# Side chain substitutions in a minibinder against a DUF5020 protein

A methionine lay where both helices of a 70-residue minibinder met its target, a DUF5020 domain-containing protein from Bacteroidota. It belonged to a surface of β-strands rich in aromatic and aliphatic side chains, with several lysines among them. All structures and binding outcomes described here came from computation, and none was measured.

Target sequence: MKTGLLLIFWVMAFGTKAQQLQFHYDFRHSLDPELTQTNFASITFEYFKGNDSTGSFLFKMQTDLSSENSNVGQVFLQVSKNIRYWKPKVELAMTYSGGLGISPPSFGYSITNTVGLGAAYPFTWKGGWFTTSLVCRTSLFSRPSYDPQFTFYFGRGFFNYRLLVAGSLVAWSENRNQGTPSTKELMGKKVAFFGDPQCWLKLTKSLSIGSRVNLFYHTLTTKNHLQIYPTLGLKTQF

Starting binder sequence: HDEDKSPEEKFKDAYRELLEATIEASDEYEKILIKLQEATDSETVLMKAQMMRDYLSEAKAAARALIAAL

Computed backbone of the complex, before any changes:
């Protein structure tokens, strides 16, 4: 059965439009006090528009209320467009990501603007909905490089969609030298991961409670270990 | 007909569609933020929602400028 979450993450939607808003409380400070000043709330808005015959569009904006007094600490935007130009189930993929944030005490910063171009493949398996993609990514306004990025989206309902498991896993390479003073003497490539597997229990037609587990590798620290930060969340869909 | 278009024309159409959808998604999110602002007297919530609306306004302006350049 279709849900708003499944429609938002999947290209298999049959000409549907879906929106959702997720509220999370991130326990990152309790687990790694050195990493952030506090546990924090975050808000994710997702807008999905898809057609099985022509492709899909995803707009995802996450706002972290991670600054002093729960002010906005970071905004991160992801946009993707997948287009099916031909009969095989391979789609042209175009992506953008970027954002802004505030570093204590009051420095504004930008998150690297990245564009990607490649291919996506949506499929279903044992009642689940999945998309893989492989894009060539490059950074805007910094030392250009062309690097692979692999993305895996997944979702599956259980118990007549009372329980929903969904999320993404993303892996990419990039230059260790990011063009900043702190990285300009580094050489070679690094591999980074991000993931956001999440689990939602339906309370009403439009409201769910659940958890998202944020996975980071070589994105928040240079140490060679996977960082795992769960949230507690509420989700509503329109 | 999409099959009668050159690869360049197809790419421009896809890019325009991406930009137009970005504007639409930004408008839908702004509607939610406006309803939040109407539902609260909290100066902090009003200010945070306005900051998010300002970011969406800049994103829409950039998208419109790029559409016009196509």
């Amino acid at each position: 059965m279709k849900t708003g979450l499944l429609l938002i993450f999947w290209v298999m939607a049959f000409g549907t439009k879906a929106q959702q808003l997720q509220f999370h409380y991130d326990f990152r400070h309790s687990l790694d006090p050195e990493l952030t000043q506090t546990n924090f709330a975050s808000i994710t808005f997702e807008y999905f528009k898809g057609n099985d015959s022509t492709g899909s569009f995803l707009f995802k904006m996450q706002t972290d209320l991670s600054s002093e007094n729960s002010n906005v600490g970071q905004v991160f935007l992801q946009v993707s467009k997948n287009i099916r130009y031909w009969k095989p189930k391979v789609e042209l993929a175009m992506t953008y990501s970027g954002g802004l944030g505030i570093s204590p005490p009051s420095f504004g910063y930008s998150i690297t603007n990245t564009v990607g171009l490649g291919a996506a493949y949506p499929f279903t398996w044992k009642g689940g909905w999945f998309t893989t993609s492989l894009v060539c990514r490059t950074s805007l306004f910094s030392r250009p490089s062309y690097d692979p990025q692999f993305t895996f989206y997944f979702g599956r309902g259980f118990f007549n969609y009372r329980l929903l498991v969904a999320g993404s896993l993303v892996a990419w390479s990039e230059n260790r030298n990011q063009g900043t003073p702190s990285t300009k003497e580094l050489m070679g490539k690094k591999v980074a991961f991000f993931g956001d597997p999440q689990c939602w229990l339906k309370l009403t037609k439009s409201l769910s409670i659940g958890s998202r587990v944020n996975l980071f590798y070589h994105t928040l620290t240079t140490k060679n270990h996977l960082q795992i930060y769960p949230t507690l969340g509420l989700k509503t869909q329109f | 007909h999409d099959e009668d278009k050159s690869p360049e024309e197809k790419f421009k159409d896809a890019y325009r569609e991406l930009l137009e959808a970005t504007i639409e998604a930004s408008d839908e999110y702004e509607k939610i933020l406006i309803k939040l602002q109407e539902a609260t007297d909290s100066e902090t919530v009003l200010m945070k929602a306005q900051m998010m609306r300002d970011y969406l306004s800049e994103a829409k302006a950039a998208a419109r400028a790029l559409i016009a350049a196509l």

That methionine, target M61, touched Y29 on the binder's first helix and Y55 and L56 on its second. Each variant below was compared with the parent sequence, meaning the best design up to that point.

## 1. Y29→W

Binder Y29, on helix 1, rested against target F45 and M61. Replacing it with tryptophan gave a poorer predicted binder. The variant could not be placed on the target with confidence, so its contacts were unknown, but the larger indole ring may have been hard to fit into the tyrosine's space.

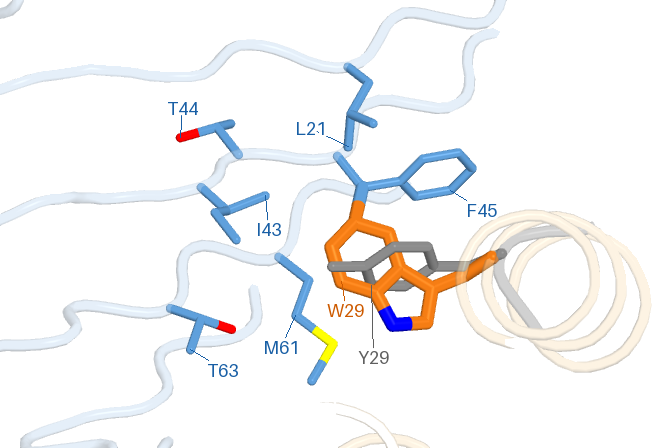
Y29→W beside target L21, F45 and M61, with the old side chain in gray, the new one in orange and target residues in blue. These views use one predicted model apiece and draw its polar contacts as dashes; the discussion ignores those that don't recur across predictions.

## 2. E24→F

Phenylalanine replaced E24, a helix 1 glutamate that formed salt bridges with target K17 and K49 and both hydrogen-bonded to and lay against target Y47. This variant was a poorer predicted binder, with no reliable bound arrangement. A phenyl ring cannot stand in for a carboxylate's charge or hydrogen bonding, so the loss of that polar network was the likely cost.

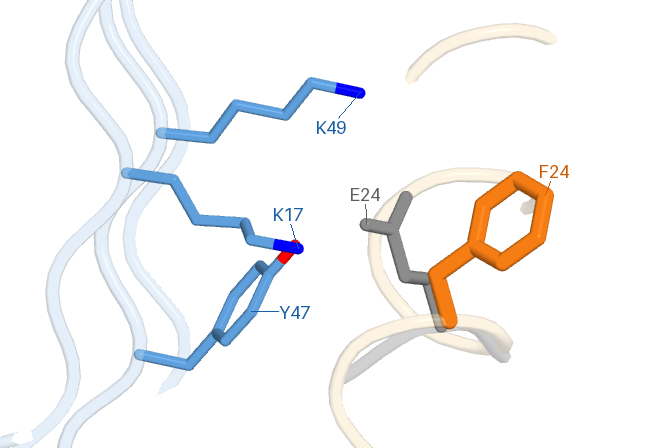
E24→F, overlaid on the parent's pose, with target K17, Y47 and K49.

## 3. Y55→E

On helix 2, Y55 covered target M61, V75 and L100. With glutamate there, the design was a poorer predicted binder, and its position on the target was uncertain. The substitution probably hurt by removing a broad ring from a nonpolar patch and offering a charge that is costly to bury.

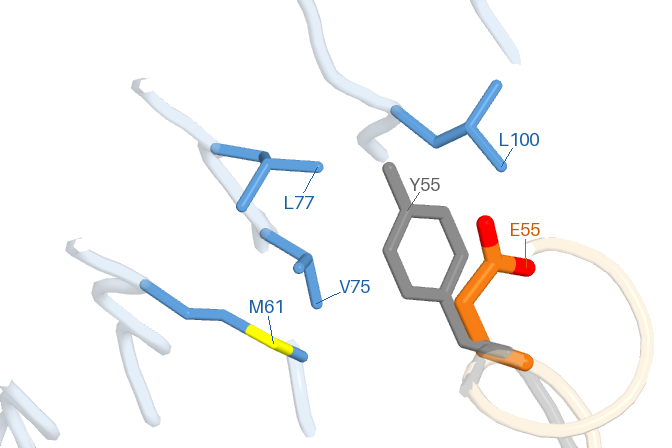
Y55→E, overlaid on the parent's pose, with target M61, V75, L77 and L100.

## 4. A59→I

A59, on helix 2, had no lasting contact with the target. Changing it to isoleucine produced a far better predicted binder, which became the parent sequence. The new side chain reached target L77, and elsewhere binder F11 gained a contact with target L117. Isoleucine probably filled space that alanine's methyl group had left open, burying more hydrophobic surface.

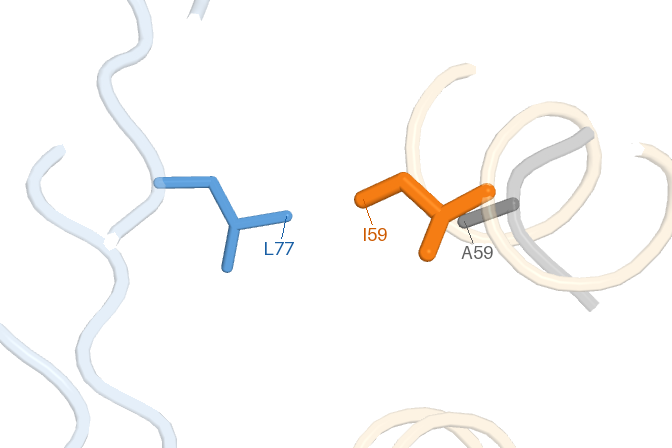
A59→I with target L77.

## 5. Y15→L

Leucine took the place of Y15, a helix 1 residue that only grazed target M94. The result was a better predicted binder, and L15 was carried forward with I59. Leucine also only grazed M94, while binder F11 moved from target L117 to M94. The benefit may therefore have been indirect, through repacking of a neighbour or leucine's greater tendency to form a helix.

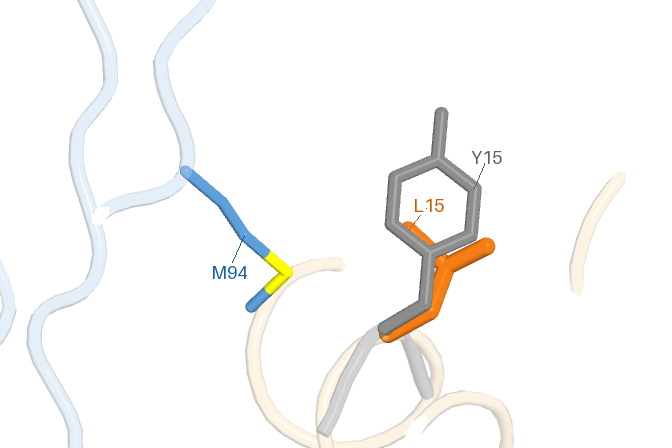
Y15→L with target M94.

## 6. E28→H

In this parent sequence, E28 on helix 1 hydrogen-bonded to target Q19 and lay against both Q19 and Y47. Histidine at this position made a poorer predicted binder. Its ring still touched both target residues, but the hydrogen bond was gone. Keeping the same neighbours apparently did not make up for losing the polar interaction.

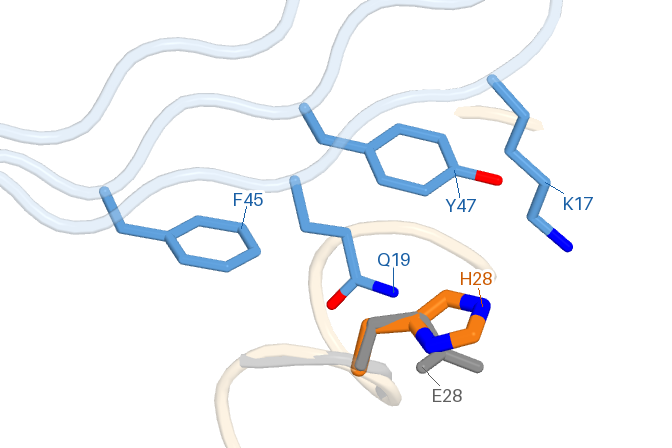
E28→H with target K17, Q19, F45 and Y47.

## 7. E28→M

The same glutamate, with its hydrogen bond to target Q19 and its contact with target Y47, was changed to methionine. The variant was a poorer predicted binder. Methionine touched only Y47, and binder E24 no longer packed against that tyrosine. A flexible, nonpolar side chain seemed to give up the interaction with Q19 while adding nothing in exchange.

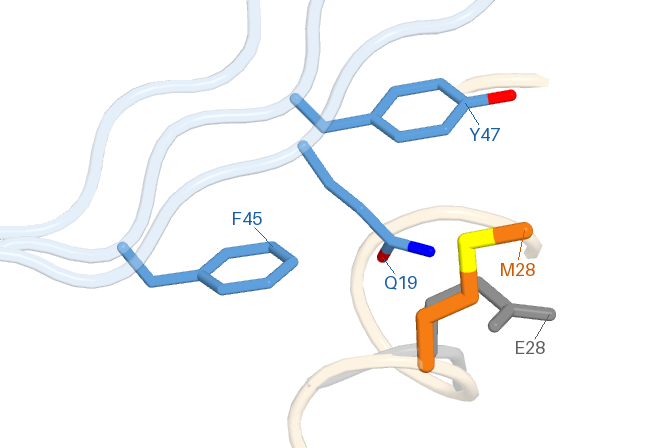
E28→M with target Q19, F45 and Y47.

## 8. A21→V

A21, on helix 1, sat against target F57 and was enlarged to valine. A poorer predicted binder resulted. Valine kept the contact with F57, and binder E17 gained packing against target K81, so the contacts did not explain the decline. One possibility was that a β-branched, nonpolar side chain suited neither the helix at this point nor the nearby target K49.

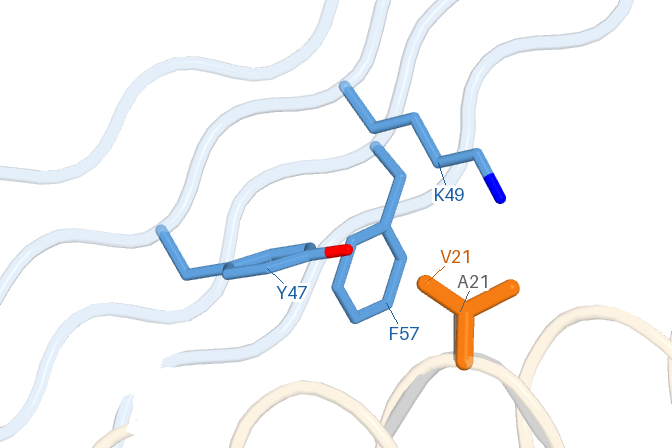
A21→V with target Y47, K49 and F57.

## 9. L56→R

Arginine was substituted for L56, which leaned on target M61 from helix 2. This design was a far poorer predicted binder, and no dependable model of the complex emerged. A long, charged side chain probably disrupted the hydrophobic cluster around the methionine, where it would have had to shed water for little return.

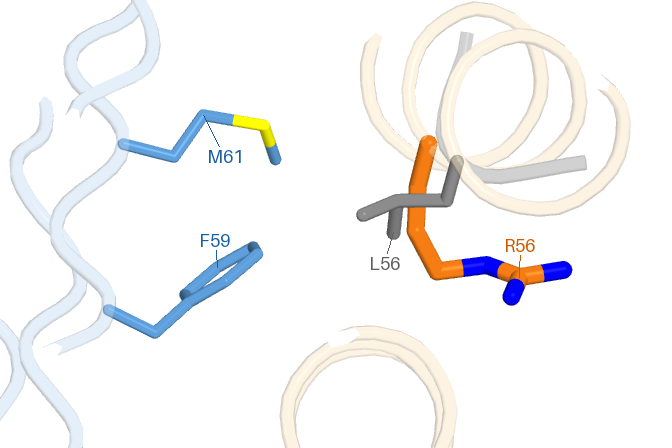
L56→R with target F59 and M61.

## 10. I32→S

I32, on helix 1, touched target F45 and F238. With serine in its place, the variant was about as good a predicted binder as the parent sequence, which was retained. Serine made no persistent target contact, suggesting that the isoleucine's packing contributed little. A contact visible in a model need not be an important one.

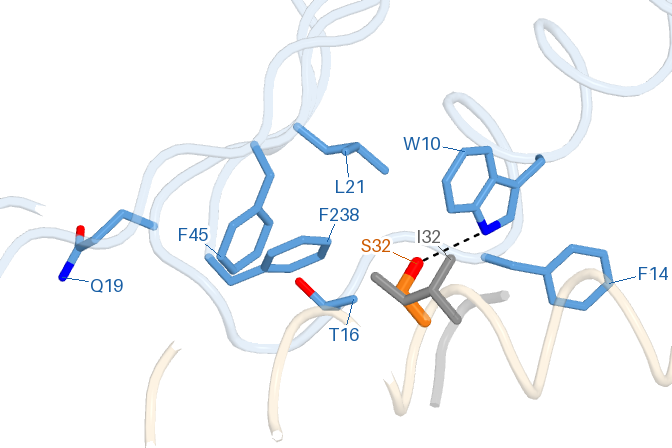
I32→S with target Q19, L21, F45 and F238.

## 11. S26→E

S26, a helix 1 serine that just brushed target F59, became glutamate. The substitution left the design a poorer predicted binder. The longer side chain packed against F59, while binder E28 lost its packing against target Q19. Bringing a carboxylate up to a nonpolar ring probably cost more in desolvation than the added contact repaid.

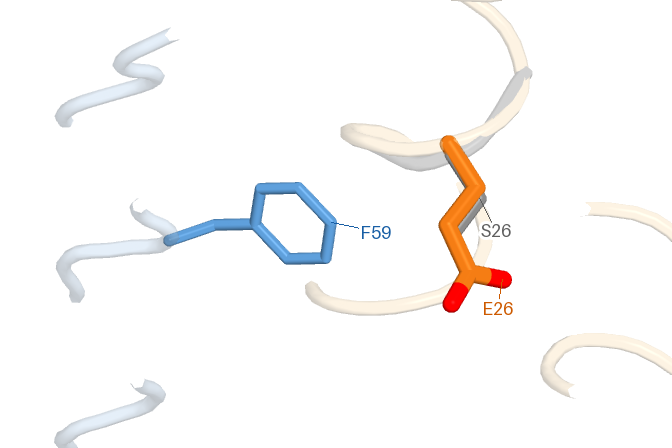
S26→E with target F59.

## 12. E17→D

On helix 1, E17 formed a salt bridge with target K81. Shortening it to aspartate gave neither a better nor a poorer predicted binder, and glutamate stayed. Aspartate scarcely reached K81, so this salt bridge seemed to be worth little, as is common for ion pairs that compete with water.

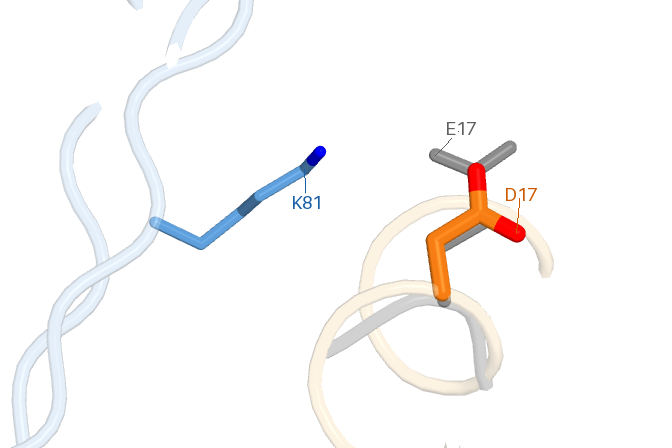
E17→D with target K81.

## 13. Y29→F

Binder Y29, now in contact with target L21, F45 and M61, lost its hydroxyl group in a change to phenylalanine. The variant was a far poorer predicted binder. Phenylalanine touched the same target residues, leaving the drop unexplained by the contacts. Since tryptophan had also fared worse, the position appeared to favor tyrosine's particular combination of ring size and polar tip.

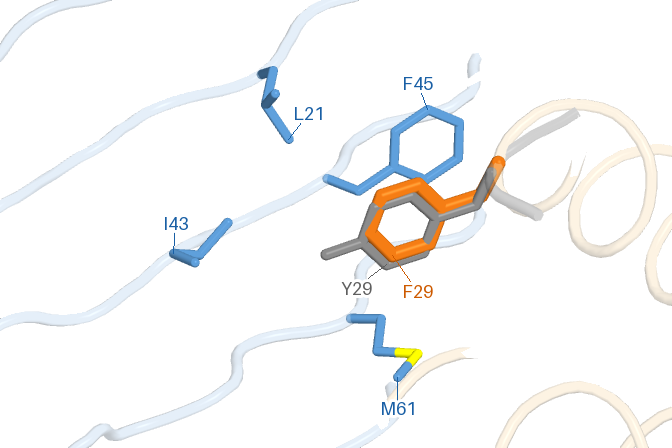
Y29→F with target L21, I43, F45 and M61.

## 14. Y55→H

Histidine replaced Y55, the helix 2 ring lying over target M61, V75 and L100. That made a far poorer predicted binder. Histidine only skimmed M61 and V75, the binder shifted on the target, and binder E28 lost its hydrogen bond and packing with target Q19. Together with the glutamate variant, this suggested that a large, mostly nonpolar ring here helped seat the whole binder.

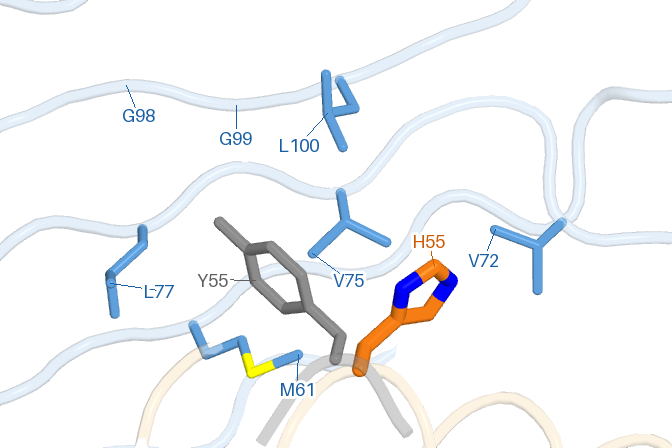
Y55→H with target M61, V72, V75, L77 and L100.

## 15. I32→G

Binder I32, the neighbour of target F45 and F238, was reduced to glycine. The outcome was a far poorer predicted binder. Glycine held no stable target contact, but neither had the tolerated serine, so lost packing alone could not account for the result. More likely, glycine's backbone flexibility destabilized this part of helix 1.

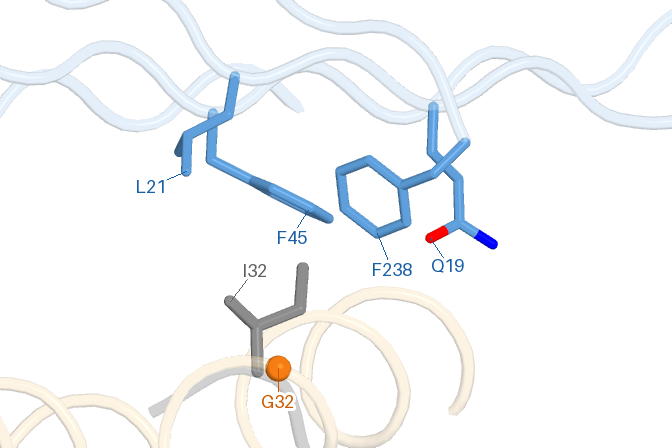
I32→G with target Q19, L21, F45 and F238.

## 16. A21→D

Aspartate was introduced at binder A21, whose methyl group lay against target F57. This variant was a better predicted binder and became the parent sequence. D21 kept the contact with F57 and added salt bridges to target K49 and K81. The position was within reach of positive charges as well as the ring, which probably explained why a short acid helped where the similarly sized valine had not.

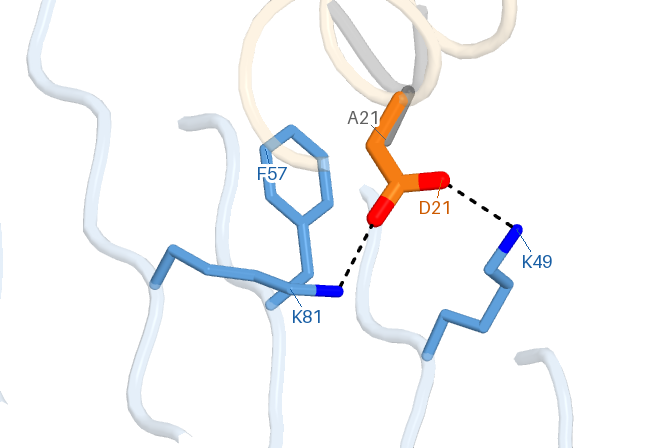
A21→D with target K49, F57 and K81.

## 17. D27→N

D27, on helix 1, made no sustained contact with the target and was exchanged for its neutral amide, asparagine. As a predicted binder the design was essentially unchanged, and the substitution was not kept. Asparagine did not engage the target either, so the charge here probably mattered little to the interface.

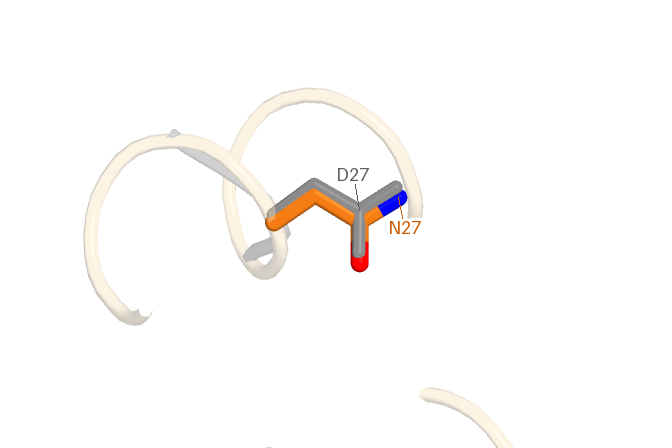
D27→N, with no target residue near enough to be drawn.

## 18. E28→Y

Tyrosine replaced binder E28, which in the current parent sequence touched only target Y47. The variant was a comparable predicted binder, so E28 remained. Tyrosine spread across target Q19, F45 and Y47, while binder I32 lost its contact with F45. The broader packing may have offset the loss of glutamate in a way that histidine and methionine had not. Those variants, however, had been compared with a parent that still had a hydrogen bond to Q19 to lose.

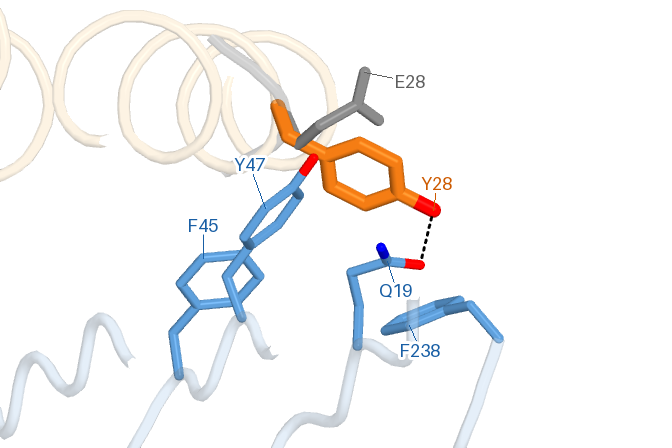
E28→Y with target Q19, F45, Y47 and F238.

## The final design and what the target favored

The best design overall carried Y15→L/A21→D/A59→I. It was a far better predicted binder than the starting sequence, and its interface was modelled with confidence.

Final binder sequence: HDEDKSPEEKFKDALRELLEDTIEASDEYEKILIKLQEATDSETVLMKAQMMRDYLSEIKAAARALIAAL

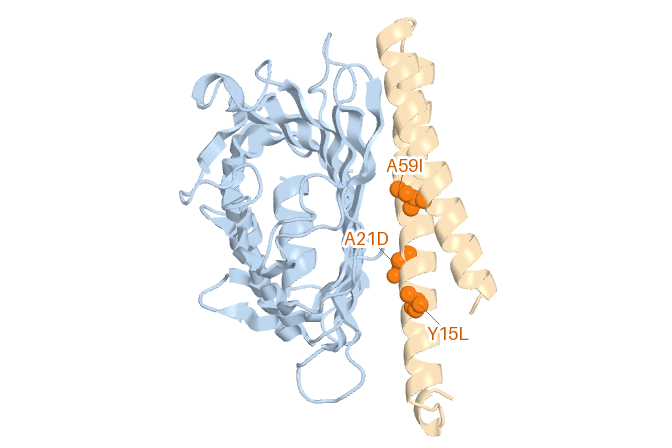
The whole final complex, with the target in pale blue, the binder in pale orange and the side chains changed by Y15→L/A21→D/A59→I as orange spheres.

The predictions favored a hydrophobic centre built around target M61, with tyrosines at binder positions 29 and 55 and leucine at 56. Isoleucine at binder position 59 extended this surface to target L77. Binder F11, A14 and L18 gathered on target M94, and leucine was preferred to tyrosine beside them at position 15.

The target's lysines were best met by acids on helix 1. The models favored aspartate at binder position 21, paired with target K49 and K81, and glutamate at 24, engaging target K17, K49 and Y47. There was more latitude elsewhere on the binder: position 17 accepted either acid, 27 aspartate or asparagine, 28 glutamate or tyrosine, and 32 isoleucine or serine.

The predictions argued against charged side chains facing nonpolar target surface at binder positions 26, 55 and 56, and against treating rings as interchangeable at 29 and 55. They also disfavored valine at 21, phenylalanine at 24, histidine or methionine at 28, and glycine within the helix at 32.